Mutating an antibody against a DUF5622 protein

The target is a DUF5622 domain-containing protein from Acidilobales, and the sequence used here may be just one domain of it. The site spans strands, loops and short helical stretches, mixing hydrophobic side chains with many charged ones. The binder is an antibody Fv, made of a heavy and a light variable domain.

Target sequence: MGDRRNKVVFIFMGKGKGYLKVRLFRKRKEEDPDRVVVLGKVEKPLPGYQVIRLEELEAAVREKLEKA

Starting design: VH: QVQLVQSGAEVKKPGASVKVSCKASGYTSTDYFMSWVRQAPGQGIEWMGWILPNLGLINYAQKVQGRVTMTTDRSTSTAYMDLRSLRSDDTAVYYCARRPTEIYDSSGYYKVTEVWGQGTTVTVSS VL: DVVMTQSPLSLPVTLGQPASISCRSSQSLQDSYGNTYLNWFQQRPGQSPRRLIYKVSNRDSGVPDRFSGSGSGTDFTLKISRVEAEDVGFYYCMQLFQAPYTFGGGTKVEIK

In silico complex, binder last:
């Protein structure tokens, strides 16, 4: 059983491109490619969840999410 | 009311490291960017990066990437900025600042204040 | 990187008179939904920065209404309608549209 503090965030991909639902594994090292896992694409986030714009992300994370 | 209290001034030699702490007091949410910036004497303000404590996301400014590590200890509500391989041009006042993240809610927006620490002077000299 | 250019560098003002500070970005700070990510900060002598204005024109809590922000796209303005003695210090614009976040070079406001 993994760390129960795994977190979900929605990444805004731009108008007409919707959001990525992303799970973060905080216990994994920051350079670990499996620290950031795409769960799916949605048109709208779930209420009460954090939304972060793609442009605010570190370049490596942004590049990974653009390929999803 | 949230306050950010930073660790005290540091004097370091070139090649050393410094670890600045930033402790939050009062009510704290985990839904915020903890940012680090610095200001060299007589100069403007330079962003160094941010960490999202609850999510574990990090973004380092390119000019310090490879020399900086930003961490948090959620049990003590404390953020840390560790800058290695110090040079004289790292002499600056270092600030932590906390900015809330956007929360999706179709009914309204939450107004949340941005809070800054008091600053930590780091002097790098031989 | 987004370059932020402020003018003037130094702004001596008479008490009770208006002051205006300009900020220009090297690219649009507006997202695809029309939100514009430009903030203004005040730094009084010997103090840490304080956010005055977020998203171009929204005053933070406790910021006097003599401070106002305006602009769009790449051109932004901070105005102080009637300068008071406590307004002395440096003012910075900052973009947070995209990382790395960048600040303008600052404007020193002083009483003449």
């Amino acid at each position: 059983m993994g760390d129960r503090r795994n977190k979900v965030v929605f990444i805004f991909m731009g108008k007409g491109k919707g959001y990525l639902k992303v799970r973060l594994f905080r216990k994994r090292k920051e350079e670990d490619p499996d620290r950031v896992v795409v769960l799916g694409k949605v048109e709208k986030p779930l209420p009460g969840y954090q939304v972060i714009r793609l442009e605010e992300l570190e370049a490596a994370v942004r590049e990974k999410l653009e390929k999803a | 009311q949230v306050q950010l209290v930073q660790s005290g001034a540091e004097v370091k030699k070139p090649g050393a490291s410094v670890k600045v702490s930033c402790k939050a007091s009062g009510y704290t949410s985990t839904d915020y960017f903890m940012s680090w910036v610095r200001q060299a004497p007589g100069q403007g303000i330079e962003w160094m990066g941010w960490i999202l404590p609850n999510l574990g996301l990090i973004n380092y400014a390119q000019k310090v990437q490879g020399r900086v590590t930003m961490t948090t200890d959620r049990s003590t509500s404390t953020a840390y900025m560790d800058l290695r391989s110090l040079r004289s041009d790292d002499t600056a006042v270092y600030y932590c600042a906390r900015r809330p993240t956007e929360i999706y809610d179709s009914s309204g927006y939450y107004k949340v204040t941005e809070v800054w620490g008091q600053g930590t002077t780091v002097t790098v000299s031989s | 990187d987004v370059v932020m250019t402020q003018s003037p560098l130094s702004l001596p003002v008479t008490l009770g008179q208006p002051a205006s500070i300009s900020c220009r970005s090297s690219q649009s700070l507006q997202d695809s939904y029309g939100n514009t990510y430009l903030n203004w900060f005040q730094q009084r002598p010997g103090q840490s920065p304080r956010r005055l204005i977020y998203k171009v024109s929204n005053r933070d809590s406790g910021v006097p209404d003599r401070f106002s922000g305006s602009g769009s796209g790449t051109d932004f303005t901070l105005k102080i309608s009637r300068v008071e003695a406590e307004d002395v210090g440096f003012y910075y614009c900052m973009q947070l549209f995209q990382a790395p976040y960048t600040f303008g070079g600052g404007t020193k406001v002083e009483i003449k």

All structures and binding outcomes here are computed predictions, not laboratory measurements. Numbering is sequential along each chain shown, rather than following an antibody scheme, and antibody residues are marked heavy or light. Each design adds a mutation to the running best, initially the starting design, and is compared with it.

1. Q: Heavy Leu57, in CDR-H2, rests against target Leu24. What does mutating Leu57 to Ser do? A: Predicted affinity falls sharply, and the antibody can no longer be placed on the target with confidence. Small, polar serine probably cannot reproduce the hydrophobic fit between the leucines.

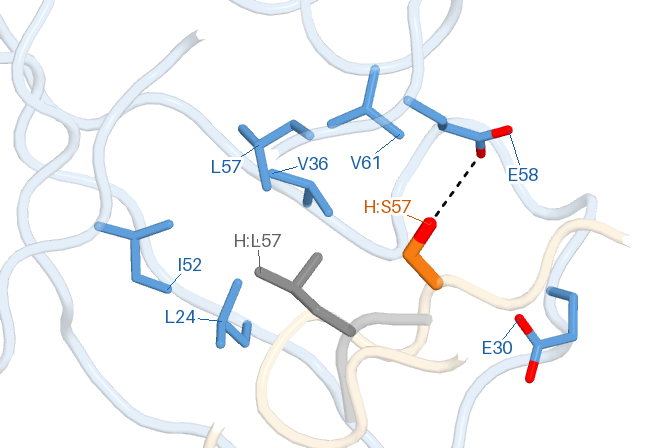
Heavy Leu57 to Ser, with the old side chain in gray, the new one in orange, and target residues including Leu24, Ile52 and Leu57 in blue. Each close-up shows one of several predicted models, with close polar atoms joined by dashes; the text follows the consensus of the predictions, so the two can differ.

2. Q: What about heavy Leu57 to Pro, at the same contact with target Leu24? A: This design scores far below the running best and yields no reliable pose. Proline is nonpolar, but it lacks leucine's reach and restricts the backbone, either of which could spoil the fit.

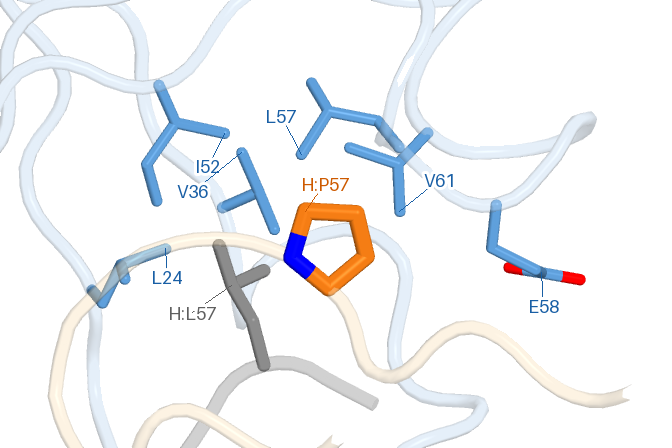
Heavy Leu57 to Pro, laid onto the earlier design's pose near target Leu24, Val36 and Ile52.

3. Q: Light Tyr101, in CDR-L3, hydrogen-bonds to target Glu56. How does Tyr101 to Arg fare? A: It is expected to be a much weaker binder, and its placement is uncertain. A positive charge beside glutamate looks attractive, but tyrosine's rigid ring and well-positioned hydroxyl seem to matter more.

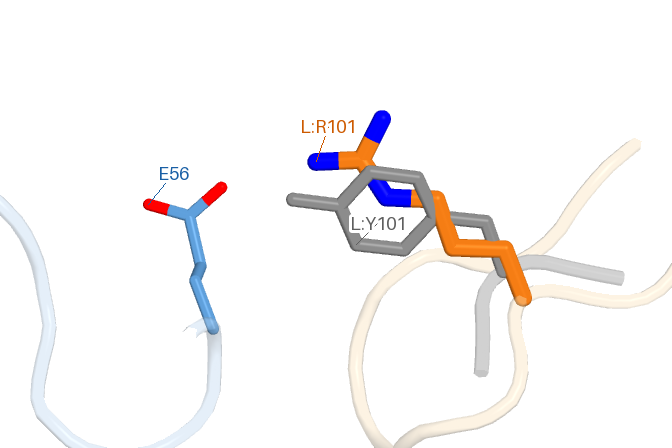
Light Tyr101 to Arg, overlaid on the earlier pose beside target Glu56.

4. Q: Heavy Lys111, in CDR-H3, makes no consistent contact with the target. What follows from Lys111 to Pro? A: Predicted affinity rises, and this becomes the running best. Proline has no lasting target contact either, so contacts do not explain the gain. It may stiffen the loop in a useful shape.

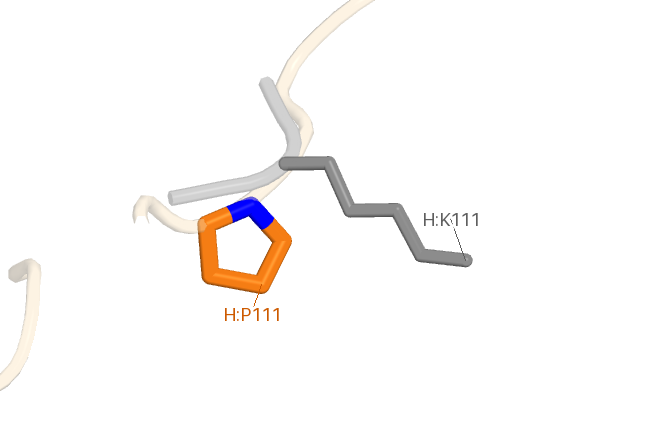
Heavy Lys111 to Pro, with no target residue close enough to draw.

5. Q: What happens with light Tyr101 to Lys, at the position that hydrogen-bonds to target Glu56? A: The design is far inferior by the score, with no dependable pose. As with arginine, a flexible, positive side chain appears to be a poor substitute for tyrosine's geometry.

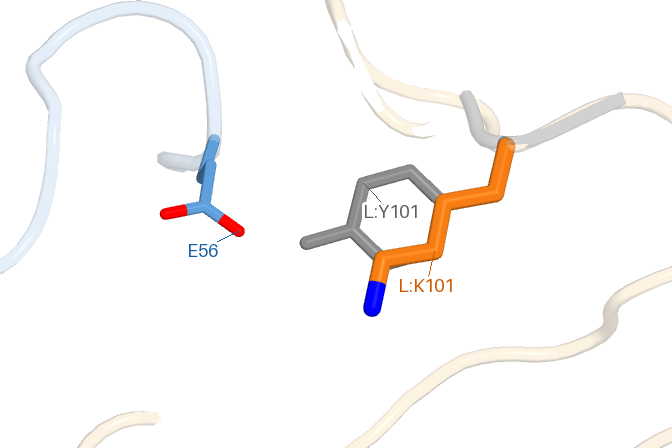
Light Tyr101 to Lys, superimposed on the earlier pose with target Glu56.

6. Q: Light Phe97, in CDR-L3, lies against target Glu55 and makes a backbone hydrogen bond to target Arg53. What is the effect of Phe97 to Leu? A: Predicted affinity falls. The backbone bond survives, but the Glu55 contact goes, as does a hydrogen bond from heavy Tyr60 to target Glu30. The broad ring probably covers surface that leucine cannot.

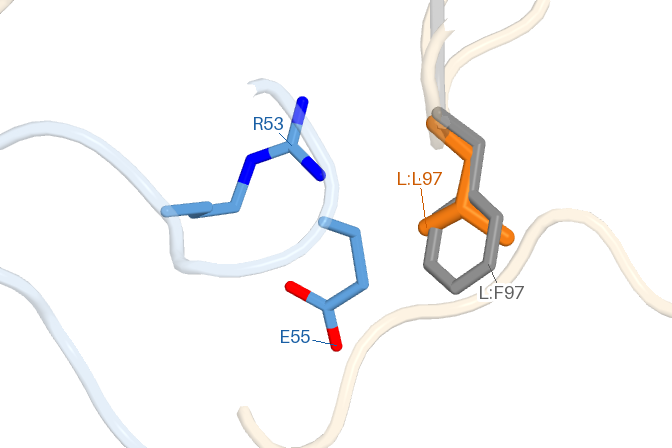
Light Phe97 to Leu beside target Arg53 and Glu55.

7. Q: Light Asp31, in CDR-L1, only grazes target Arg53. How does Asp31 to Thr turn out? A: It scores far below the running best. Threonine also grazes Arg53, while heavy Ile58 and Tyr60 lose their hold on target Glu30. The local contacts do not explain so large a drop, though aspartate may support the loop's shape or offer a helpful negative charge.

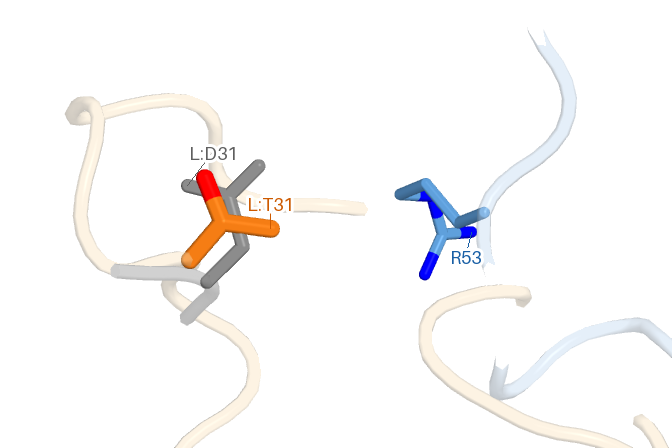
Light Asp31 to Thr near target Arg53.

8. Q: Heavy Asp31, in CDR-H1, sits against target Gln50. What comes of Asp31 to Glu? A: This design is expected to be a stronger binder and becomes the running best. Glutamate keeps the Gln50 contact. Elsewhere, heavy Asn54 gains a hydrogen bond to target Asn6, and heavy Ile103 leaves target Tyr49. The same charge on a longer side chain may let neighboring loops settle more favorably.

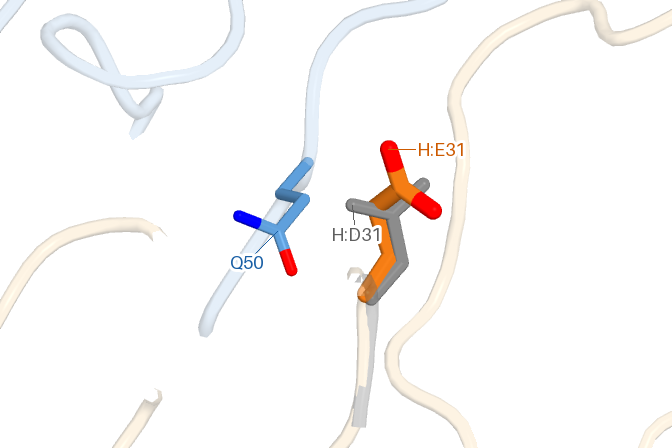
Heavy Asp31 to Glu next to target Gln50.

9. Q: Heavy Leu52, in CDR-H2, meets target Ile52. What does Leu52 to Ile change? A: The design scores above the running best, so the mutation is carried forward. Isoleucine retains the contact, and heavy Leu55 trades target Leu24 for target Gln50. Branching closer to the backbone may refine the fit while keeping it hydrophobic.

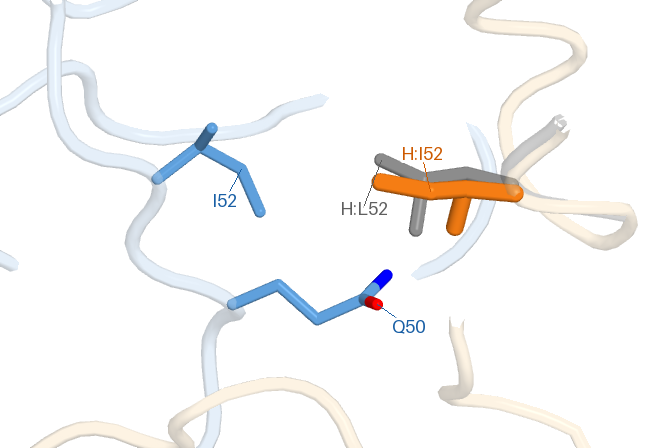
Heavy Leu52 to Ile with target Gln50 and Ile52.

10. Q: Heavy Phe33, in CDR-H1, also touches target Ile52 in the running best. How does Phe33 to Leu compare? A: It is inferior by the score. Leucine finds no steady partner, and among other shifts, heavy Thr101 loses target Ile52 and heavy Gln65 loses its hydrogen bond to target Glu58. The larger ring likely fills space and supports its neighbors.

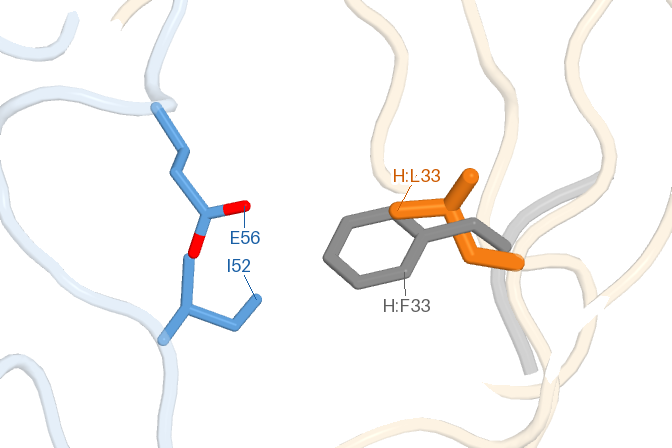
Heavy Phe33 to Leu near target Ile52 and Glu56.

11. Q: Light Ser32, in CDR-L1, touches target Lys15 and hydrogen-bonds to its backbone. What happens with Ser32 to Ile? A: Predicted affinity falls. Isoleucine contacts target Phe12 and Lys15, but the hydrogen bond is gone, along with one between light Tyr37 and target Arg53. Extra hydrophobic contact apparently does not repay the loss of these polar links.

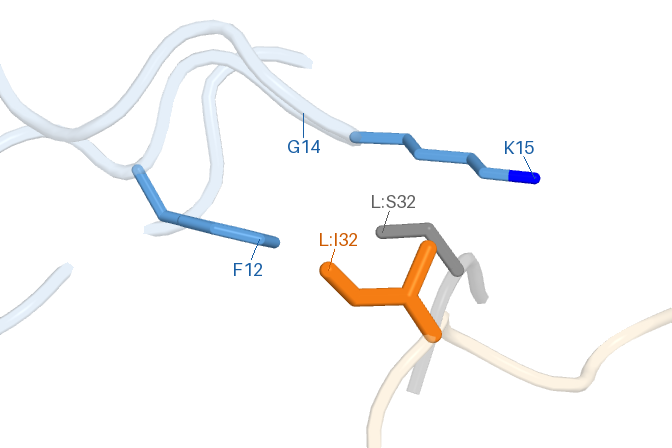
Light Ser32 to Ile beside target Phe12, Gly14 and Lys15.

12. Q: Heavy Gly56, in CDR-H2, hydrogen-bonds through its backbone to target Arg35. What does Gly56 to Tyr bring? A: The result is expected to be a weaker binder. The bond remains, the ring lies against Arg35, and heavy Leu55 regains target Leu24, so the contacts do not account for the decline. The loop may prefer backbone angles that glycine adopts more easily.

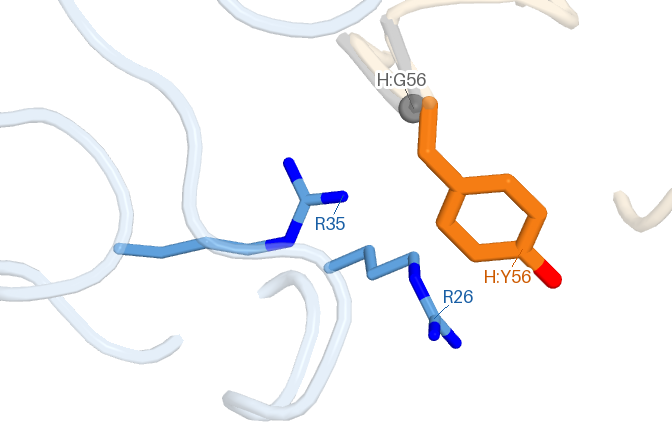
Heavy Gly56 to Tyr with target Arg26 and Arg35.

13. Q: Heavy Tyr32, in CDR-H1, just brushes target Gln50. Where does Tyr32 to Gly lead? A: Predicted affinity is about unchanged, and the running best keeps tyrosine. Glycine makes a backbone hydrogen bond to Gln50, and heavy Ile103 regains target Tyr49. However, heavy Phe33 and Thr101 leave target Ile52, and heavy Leu55 leaves Gln50. The gains and losses may cancel.

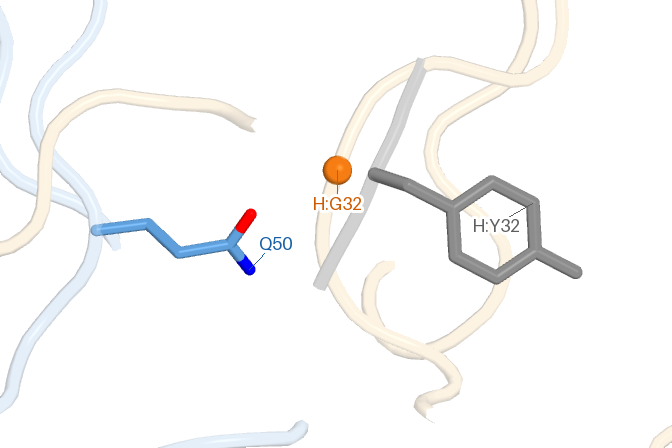
Heavy Tyr32 to Gly near target Gln50.

14. Q: Heavy Leu55, in CDR-H2, nestles among target Asn6, Lys7, Val9 and Gln50. What about Leu55 to Trp? A: The design scores far below the running best. Tryptophan keeps Lys7 and Val9 and reaches target Val22, Leu24 and Ile52, but heavy Asn54 loses its hydrogen bonds to target Arg5, Asn6 and Arg26. The bulky ring probably pushes its neighbor out of position.

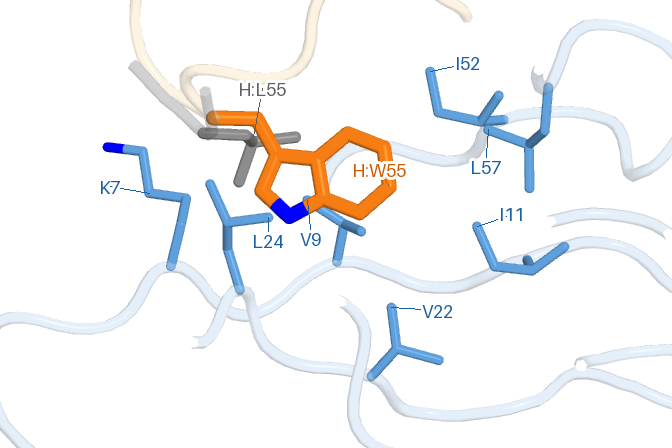
Heavy Leu55 to Trp among target residues including Lys7, Val9, Val22, Leu24 and Ile52.

15. Q: Heavy Arg99, in CDR-H3, forms a salt bridge with target Glu56. What is the result of Arg99 to Tyr? A: Predicted affinity falls steeply, and no trustworthy pose emerges. Neutral tyrosine cannot form a salt bridge, which likely leaves Glu56 without an important partner for its charge.

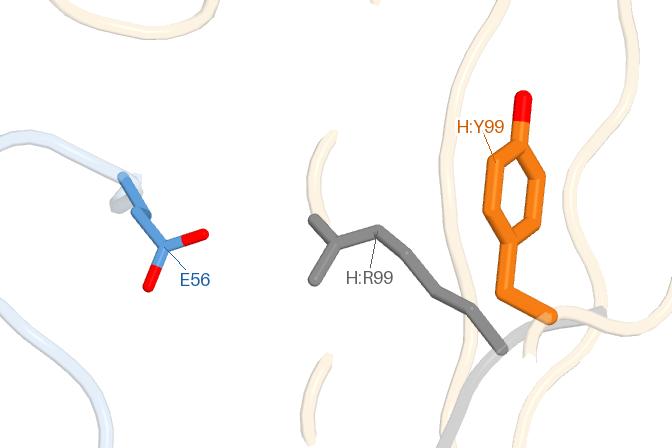
Heavy Arg99 to Tyr, laid onto the earlier pose beside target Glu56.

16. Q: How does light Tyr101 to Ile do, replacing the side chain that hydrogen-bonds to target Glu56? A: It is expected to be a much weaker binder. Isoleucine makes no stable target contact, and heavy Asn54 loses its bonds to target Arg5 and Asn6. Neither positive charge nor hydrophobic bulk has replaced tyrosine here, suggesting a need for a hydroxyl held precisely in place.

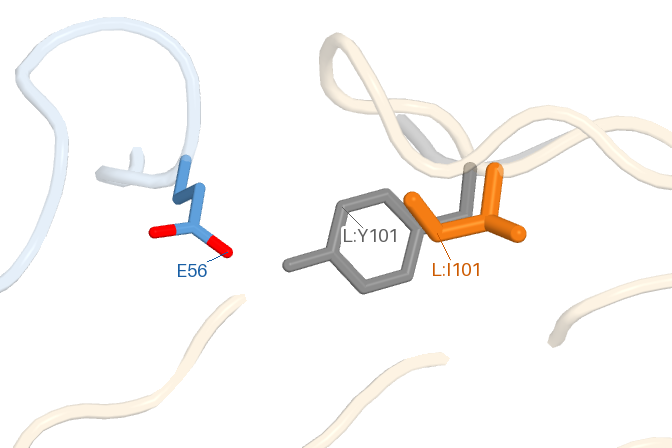
Light Tyr101 to Ile near target Glu56.

17. Q: Heavy Pro53, in CDR-H2, has no persistent contact with the target. What does Pro53 to Val do? A: By the score, the design is far inferior. Valine also lacks a steady contact, and adjacent heavy Asn54 loses hydrogen bonds to target Arg5, Asn6 and Gln50. Proline probably shapes the turn that presents that asparagine.

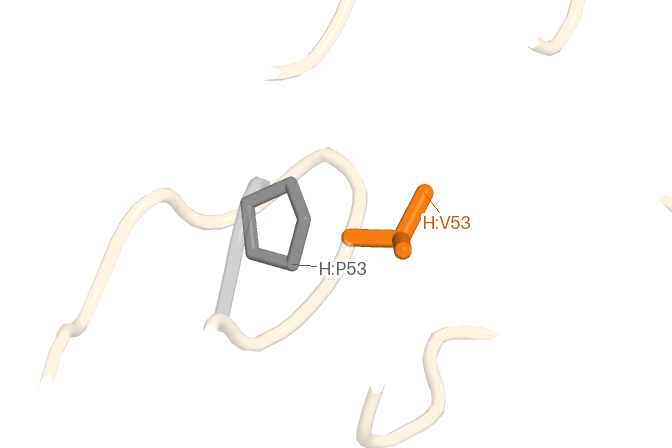
Heavy Pro53 to Val, with no target residue near enough to show.

18. Q: What happens with heavy Leu57 to Tyr, where leucine leans on target Leu24? A: Predicted affinity falls a long way. The pose shifts, with tyrosine touching target Arg35 and Glu58 and hydrogen-bonding to the latter's backbone. Heavy Phe33 moves from target Ile52 to Glu56, and heavy Asn54 loses its bonds to target Arg5 and Asn6. Together with serine and proline, this suggests that the position needs leucine's size and shape.

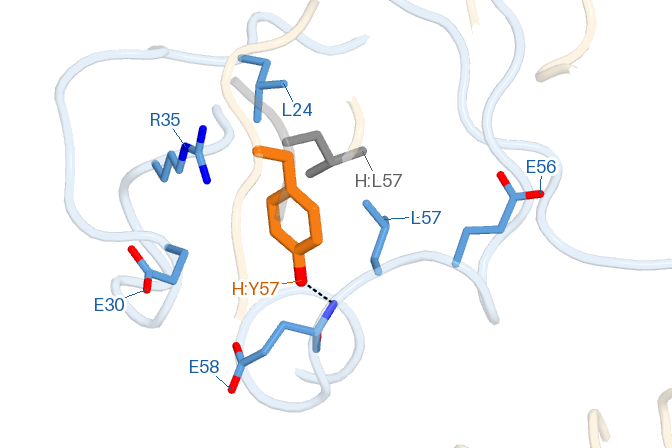
Heavy Leu57 to Tyr among target residues including Leu24, Arg35 and Glu58.

The best design overall is design 9, which combines heavy Lys111 to Pro, heavy Asp31 to Glu and heavy Leu52 to Ile. It scores far above the starting design, and its interface is predicted with confidence.

Final design: VH: QVQLVQSGAEVKKPGASVKVSCKASGYTSTEYFMSWVRQAPGQGIEWMGWIIPNLGLINYAQKVQGRVTMTTDRSTSTAYMDLRSLRSDDTAVYYCARRPTEIYDSSGYYPVTEVWGQGTTVTVSS VL: DVVMTQSPLSLPVTLGQPASISCRSSQSLQDSYGNTYLNWFQQRPGQSPRRLIYKVSNRDSGVPDRFSGSGSGTDFTLKISRVEAEDVGFYYCMQLFQAPYTFGGGTKVEIK

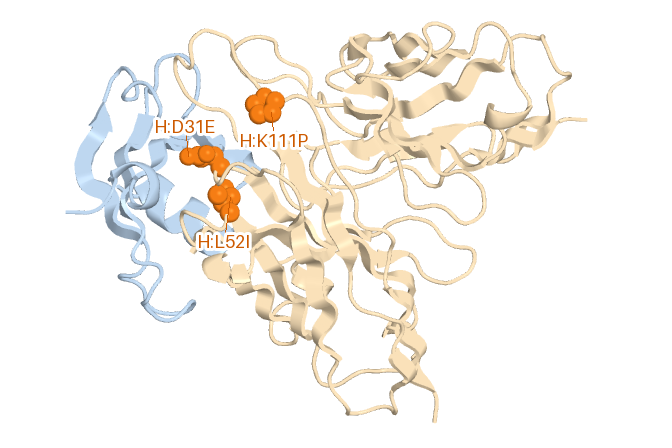
The whole final complex, with the target in pale blue, the antibody in pale orange and the side chains that differ from the start as orange spheres.

The predictions favor a binder that meets target Glu56 with a positive arginine at heavy 99 and a hydrogen-bonding tyrosine at light 101. In CDR-H2 they favor medium-sized hydrophobic side chains: heavy Ile52 against target Ile52, heavy Leu55 by target Val9, and heavy Leu57 against target Leu24. Heavy Asn54 supplies hydrogen bonds, with heavy Pro53 and Gly56 probably shaping its loop. Backbone pairing further joins CDR-H3 to target Gly48, Tyr49 and Val51, and CDR-L3 to target Glu55.

Around this core, the predictions prefer aromatic rings at heavy 33 and light 97, a small hydroxyl at light 32, aspartate at light 31, glutamate at heavy 31 and proline at heavy 111. They disfavor replacing the arginine or tyrosine that holds target Glu56, adding bulky rings at heavy 55 to 57, and giving up existing hydrogen bonds for extra hydrophobic contact. Residues with little or no target contact deserve care too, since changing them can move predicted affinity in either direction.